# Designing a nanobody against CheD

The target is a probable CheD from Desulfuromonadaceae, a glutamine deamidase of the kind that modifies bacterial chemoreceptors. The site takes in its C-terminal stretch, an adjacent hydrophobic loop and a nearby helix.

Target sequence: MTPLEQLPKIYLKPGELTINEHPAEVATVLGSCVAVTLYSPRHIVGAICHAMLPQGGKRGGFKYVDGALFHMLECFERLGISRDEIEAKLFGGSDMFPVLHPTKVNTVGRQNIAMAQQLLQEEGLVPRVADVGGRQGRKLIFYPHTGEVFLKRLKKTWRDG

The starting binder is a 125-residue nanobody: QVQLQESGGGLVQAGGSLRLSCAASGHTISGDDVGWFRQAPGKEREFVGAINVKAGYTSYADSVKDRFTISRDNAKNTVYLEMNNLKPEDTAVYYCAALRLEYDSSGELVFVYYWGQGTQVTVSS

Predicted starting complex, target first:
């Protein structure tokens, strides 16, 4: 097993995804965006996306939850990975700006969570972990060869002009 | 240092329109989220709306939906709040805020909020 400090390090930017058949360390930071991880323990393949917006249709690309998720599932299908062996996890979707009445604002973070949960359910995937919502950003480190996700909530600080 | 400056406030008759600007200096806001807030006398600061500047996605509080529009001009490093059909209850100091991901002095990633100074909007009946 490659020591963690020697693994290829990938920083996943908003609107990107990666599918890895080899050991790696994939880091990303989530505010209102969501990350979905998919992992096949049988094939030792992991995928992660960083989606910014809920829905863009088939050709909308990976900034959309639907585009990213369907692409990762399609790639898993081409690799011979069936749905029943996929471990899914869902993270992010924070409300990063203070709102007085959170239930009265359907923020983009909440829309991203709802879309991801809906699409995973429609694909027969129940997330093993869902760490979503709240008001803090998250830093994730995903290991596609083990399916593990390490999560740290990020501090907030204020700068007045 | 990042600074945000609101402008475009003033006195307007009910039913009128104003366009507020939030100009950033000291950094480019094209990768940021920007929010608009307002505070009426004796009340808590309330959310008005926000834009993800990179994606152009907007959201609004119900009280201003259909009347207010947020837009951006990345070339001018500026976000706008266009306010139409103004009502006396829209009277407030309006603030913008930018949300950035930065490294702190210890090398840890943090989310940093930058607030503007505010601009007064007064809607007469």

Numbering is sequential along each chain, with no antibody scheme. All structures and binding outcomes here are computed, and none is measured. Each design adds a mutation to the incumbent, the best design so far.

## CDR3 and CDR2 at the target surface

Phe111Ile ranks worse than the starting nanobody. The binder's Phe111, in CDR3, packs against target Val29, Met96, Gly137 and Leu154, while its backbone hydrogen-bonds to Lys155 and Thr157. Isoleucine keeps the backbone pairing but no longer reaches Val29 or Gly137, so it may fit this hollow less well.

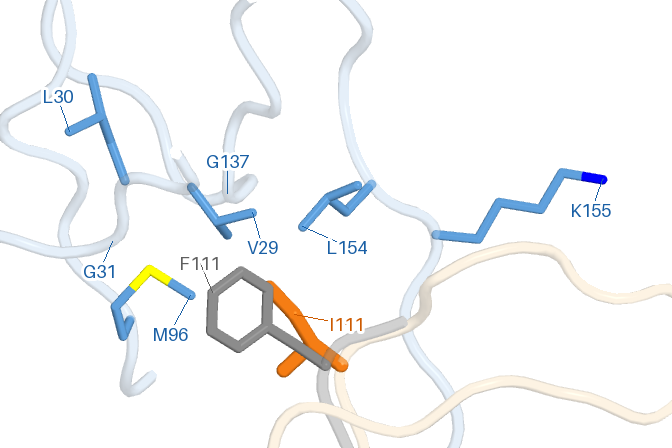
Phe111Ile beside target Val29, Met96, Gly137 and Leu154, with the old side chain gray, the new one orange and target residues blue. These views use one predicted model apiece and draw its polar contacts as dashes; the discussion ignores those that don't recur across predictions.

With Asn52Leu in CDR2, computed binding goes up. The asparagine only grazes target Met52, whereas leucine packs against target Val108. A nonpolar side chain plausibly suits that hydrophobic helix surface better than an amide. This design becomes the incumbent.

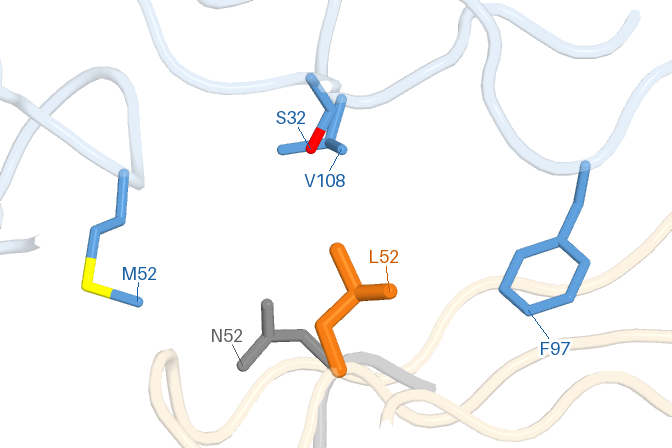
Asn52Leu with target Met52, Phe97 and Val108.

Glu108Arg in CDR3 is predicted to destabilize the complex. The glutamate forms a salt bridge with target Lys152. Arginine gives that up and puts a positive charge near target Lys155, so the likely cost is attraction replaced by repulsion.

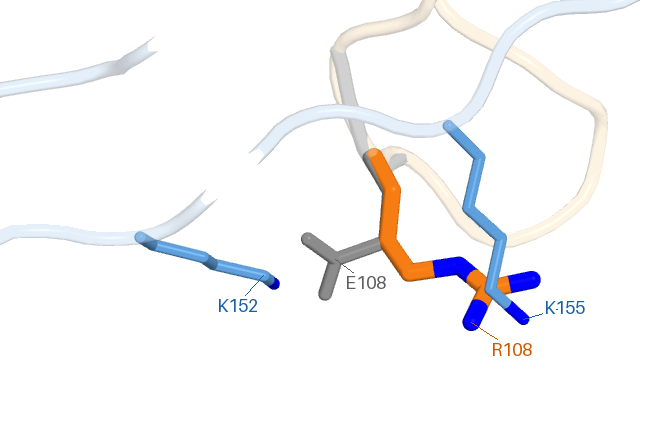
Glu108Arg with target Lys152 and Lys155.

Leu101Tyr, also in CDR3, ranks far worse. Leucine rests against target Val29, but tyrosine hardly meets it, and binder Leu109 packs there instead. The larger, rigid ring probably cannot settle where the leucine does.

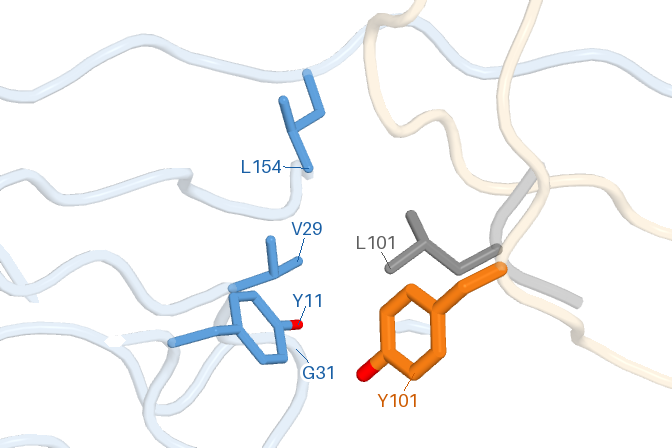
Leu101Tyr with target Tyr11, Val29 and Leu154.

## The base of CDR3

Ala97Gln leaves computed binding about level. The binder's alanine makes only glancing contact with target Phe97, and glutamine merely brushes Phe97 and Trp158. The longer side chain seems to fit without adding anything useful, and the incumbent keeps alanine.

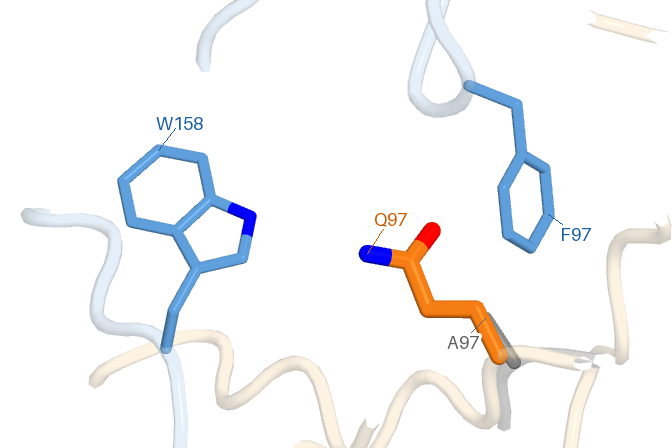
Ala97Gln with target Phe97 and Trp158.

Tyr114His also ranks about the same. Tyrosine hydrogen-bonds to target Arg159 and lies against both it and Gly161, while histidine retains just a faint contact with Arg159. Elsewhere, binder Lys54 gains packing on target Met52. The tyrosine's contacts may be worth little, or their loss may be offset.

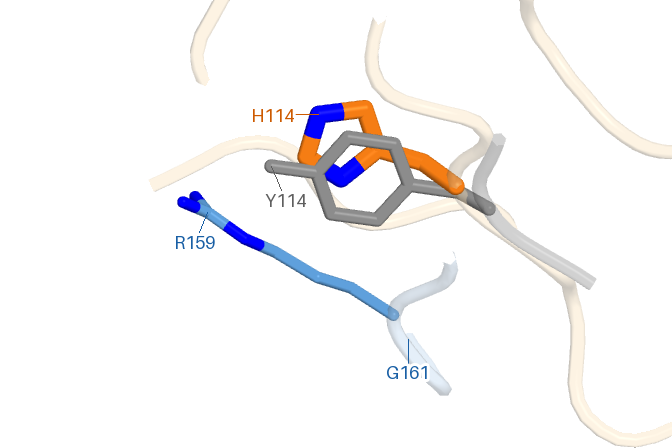
Tyr114His with target Arg159 and Gly161.

## CDR2 and the target helix

Tyr57Pro makes no clear difference to predicted binding. The binder's tyrosine packs on target Leu53 and Val108 and hydrogen-bonds to Gln111, whereas proline has no lasting target contact. Its neighbors may compensate: binder Thr58 packs on target Val108, Ser59 hydrogen-bonds to that residue's backbone, and Lys54 settles against target Met52. The incumbent keeps tyrosine.

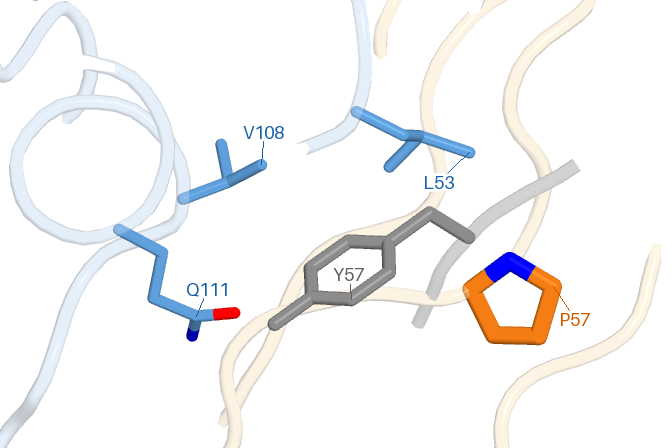
Tyr57Pro with target Leu53, Val108 and Gln111.

Lys54Met is predicted to bind worse. Methionine packs on target Met52, which the lysine only skims, but binder Ala55 loses its contact with target Leu53. The new contact may come at the expense of how the loop sits.

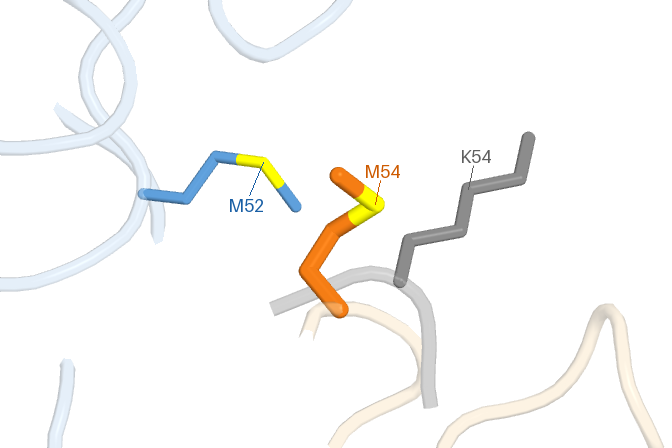
Lys54Met with target Met52.

Computed binding goes down sharply with Tyr57Glu. Glutamate still touches target Leu53 but loses the packing on Val108 and the hydrogen bond to Gln111. Proline loses these too without a penalty, so the trouble may be a polar group on a hydrophobic patch, with none of the compensation from neighbors.

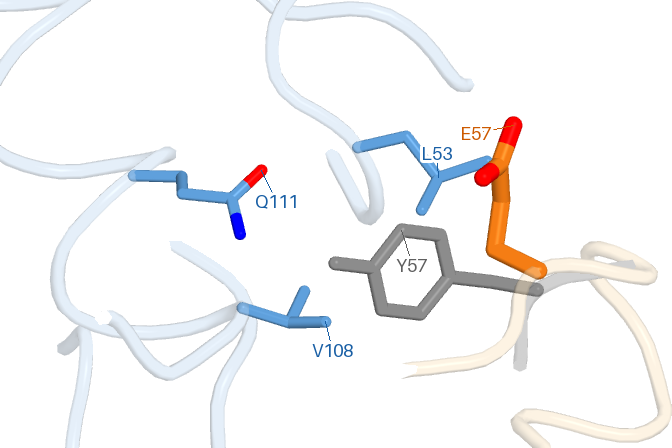
Tyr57Glu with target Leu53, Val108 and Gln111.

## Around target Phe97 and along CDR2

Ala50Ile in CDR2 is predicted to stabilize the complex. Both side chains pack on target Phe97, and the larger isoleucine presumably covers the ring more fully. The gain comes even though binder Phe47 loses contact with that ring and Tyr57 loses its hydrogen bond to target Gln111. The new incumbent carries Leu52 and Ile50.

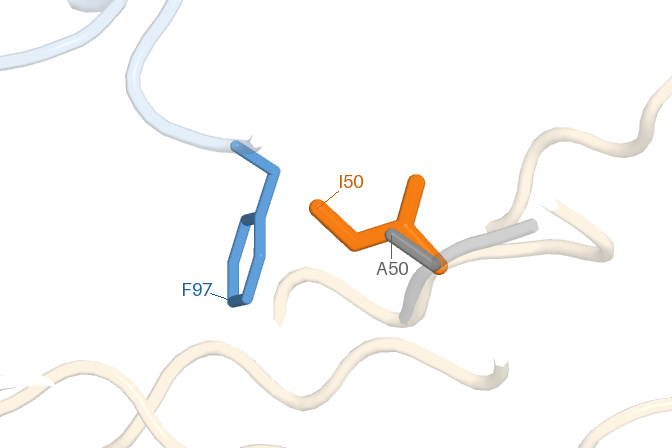
Ala50Ile with target Phe97.

For Lys54Ala, the ranking is essentially unchanged. Either residue only grazes target Met52, and binder Tyr57 regains its hydrogen bond to target Gln111. The lysine appears to contribute little, which suggests that methionine's penalty comes from what it adds rather than from the missing charge.

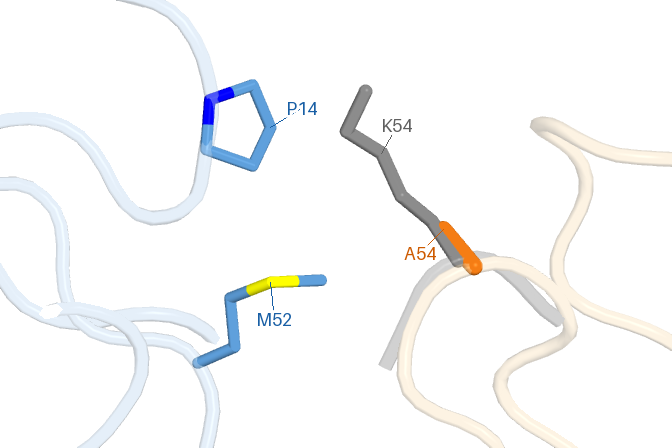
Lys54Ala with target Pro14 and Met52.

Gly35Leu in CDR1 ranks worse. Leucine packs on target Phe97, which glycine scarcely reaches, but binder Asp33, Phe37 and Ile50 all lose contact with that ring. New packing appears, with binder Phe47 on Phe97, Phe37 on target Val99 and Tyr113 on target Pro98, yet evidently falls short. Glycine probably leaves room that the ring needs.

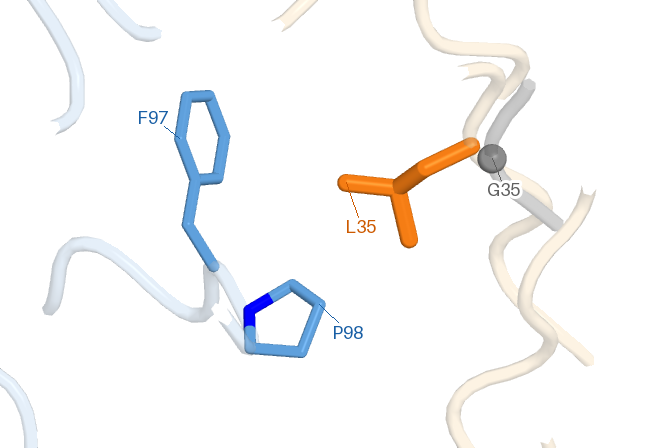
Gly35Leu with target Phe97 and Pro98.

Tyr57Gln is predicted to bind far worse. Glutamine keeps the contact with target Leu53 but not Val108, and binder Ala55 loses both its packing on target Met52 and its backbone hydrogen bond to Lys63. Since glutamine is neutral, charge alone is unlikely to explain the glutamate result. A flexible polar side chain seems ill suited here.

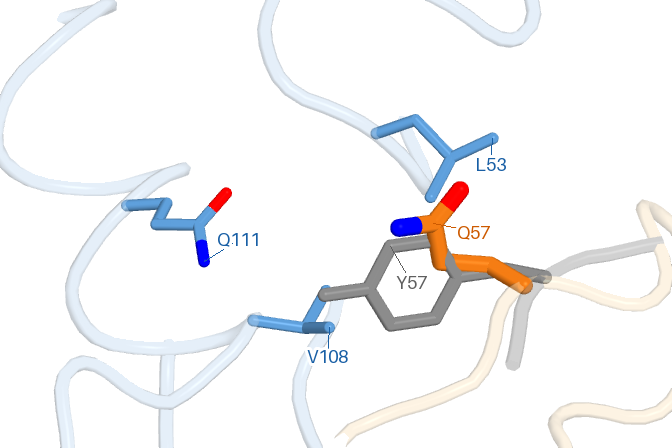
Tyr57Gln with target Leu53, Val108 and Gln111.

## The CDR3 strand and the CDR2 turn

Tyr113Phe leaves computed binding roughly where it is. Removing the hydroxyl removes a hydrogen bond to the backbone of target Met96. The ring still packs on target Met96, Phe97, Lys156 and Trp158, and both it and binder Trp115 now touch target Pro98. Backbone pairing with target Thr157 and Arg159 holds, and the hydroxyl looks dispensable.

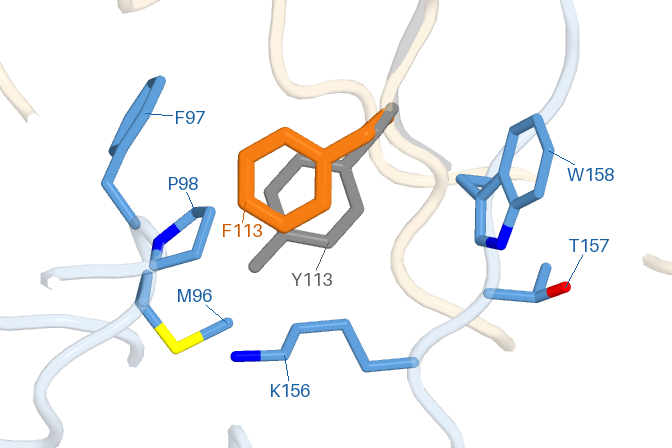
Tyr113Phe with target Met96, Phe97, Pro98 and Trp158.

Phe111Glu sends computed binding down. Glutamate keeps the backbone pairing, hydrogen-bonds to the backbone of target Gly137 and packs on Leu154 and Lys156, but leaves Val29 and Met96. Binder Leu109 and Ala97 gain packing on target Val29 and Phe97 respectively, while Asp33 loses Phe97. A charge in this largely nonpolar hollow may cost more than the hydrogen bond returns.

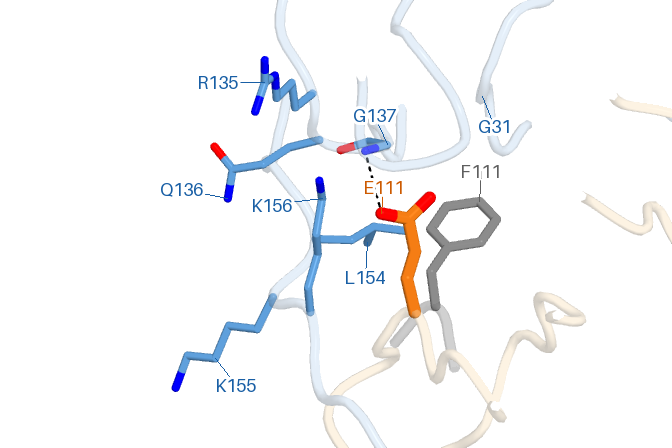
Phe111Glu with target Gly137, Leu154 and Lys156.

Phe111Asn ranks about even with the incumbent. Asparagine keeps the backbone pairing but packs only on target Leu154, which binder Leu109 no longer touches. Lost packing therefore cannot by itself account for the isoleucine and glutamate results, and the contacts do not explain why asparagine is tolerated. Phenylalanine stays.

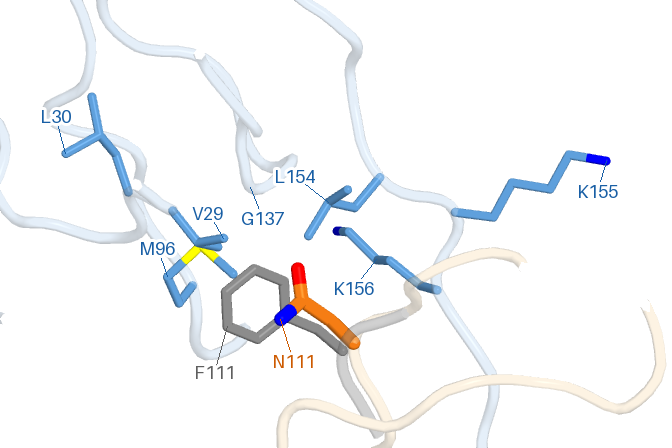
Phe111Asn with target Val29, Met96, Gly137 and Leu154.

Tyr113Val ranks better. Valine gives up the hydrogen bond and packing with target Met96, but keeps Phe97, Lys156, Trp158 and the backbone pairing. Binder Ala97 now packs on target Phe97 and Trp115 on target Pro98, although Val112 loses target Thr157. Valine favors strand geometry, and its smaller size may let the surfaces close up in a way neither aromatic allows. It joins Leu52 and Ile50 in the incumbent.

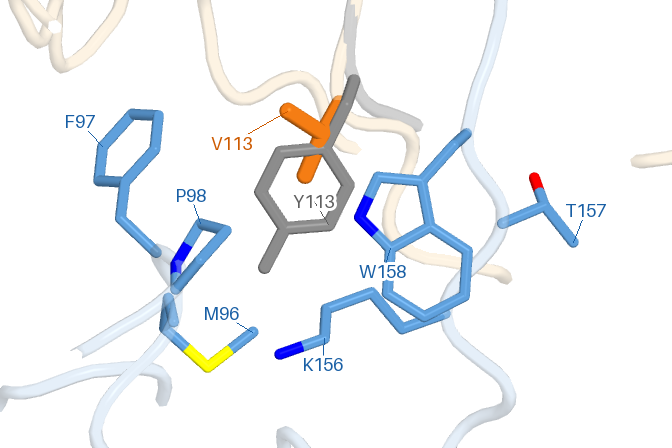
Tyr113Val with target Met96, Phe97, Lys156 and Trp158.

With Ala55Asp in CDR2, computed binding goes down steeply. Alanine packs on target Met52 and Leu53, and its backbone hydrogen-bonds to Lys63. Aspartate trades all of this for a salt bridge with Lys63, apparently a poor substitute for a close nonpolar fit.

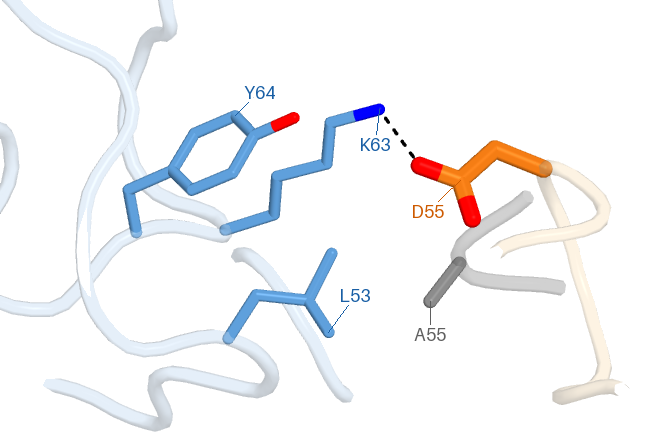
Ala55Asp with target Leu53, Lys63 and Tyr64, the old binder overlaid on the new pose.

## What this target wants from a binder

The best design combines Ala50Ile, Asn52Leu and Tyr113Val. It ranks far better than the start, and its interface is predicted with confidence.

Final sequence: QVQLQESGGGLVQAGGSLRLSCAASGHTISGDDVGWFRQAPGKEREFVGIILVKAGYTSYADSVKDRFTISRDNAKNTVYLEMNNLKPEDTAVYYCAALRLEYDSSGELVFVVYWGQGTQVTVSS

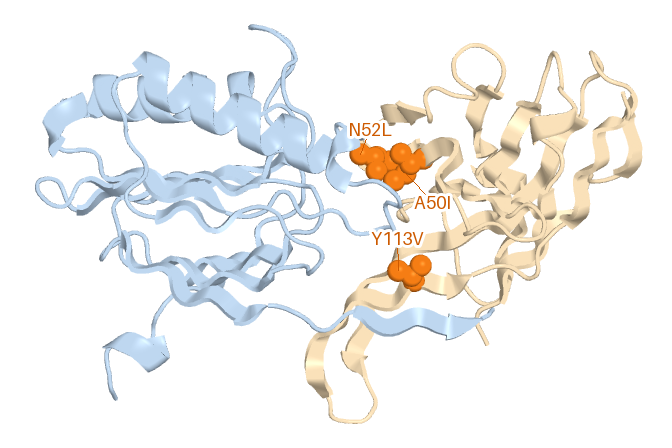
The final complex, with the target pale blue, the binder pale orange and side chains that differ from the start as orange spheres.

The modelled interface rests on backbone pairing between binder residues 111, 113 and 115 and the target's C-terminal stretch, together with a hydrophobic cradle for target Phe97. Around that ring, the predictions favor isoleucine at binder position 50, compact valine at 113 and the space left by Gly35.

In CDR2, they favor Leu52 against target Val108, small nonpolar Ala55 against target Met52 and Leu53, and keeping Tyr57, although proline is tolerated. In CDR3, they favor Leu101 against target Val29, acidic Glu108 near the target's lysines, and keeping Phe111, although asparagine is about level. Binder positions 97 and 114 accept the substitutions tried, and 54 accepts alanine.

The predictions argue against extra bulk at binder positions 35 and 101, methionine at 54, aspartate at 55, glutamate or glutamine at 57, a positive charge at 108, and isoleucine or glutamate at 111. A new contact is worth having only if the fit around it survives.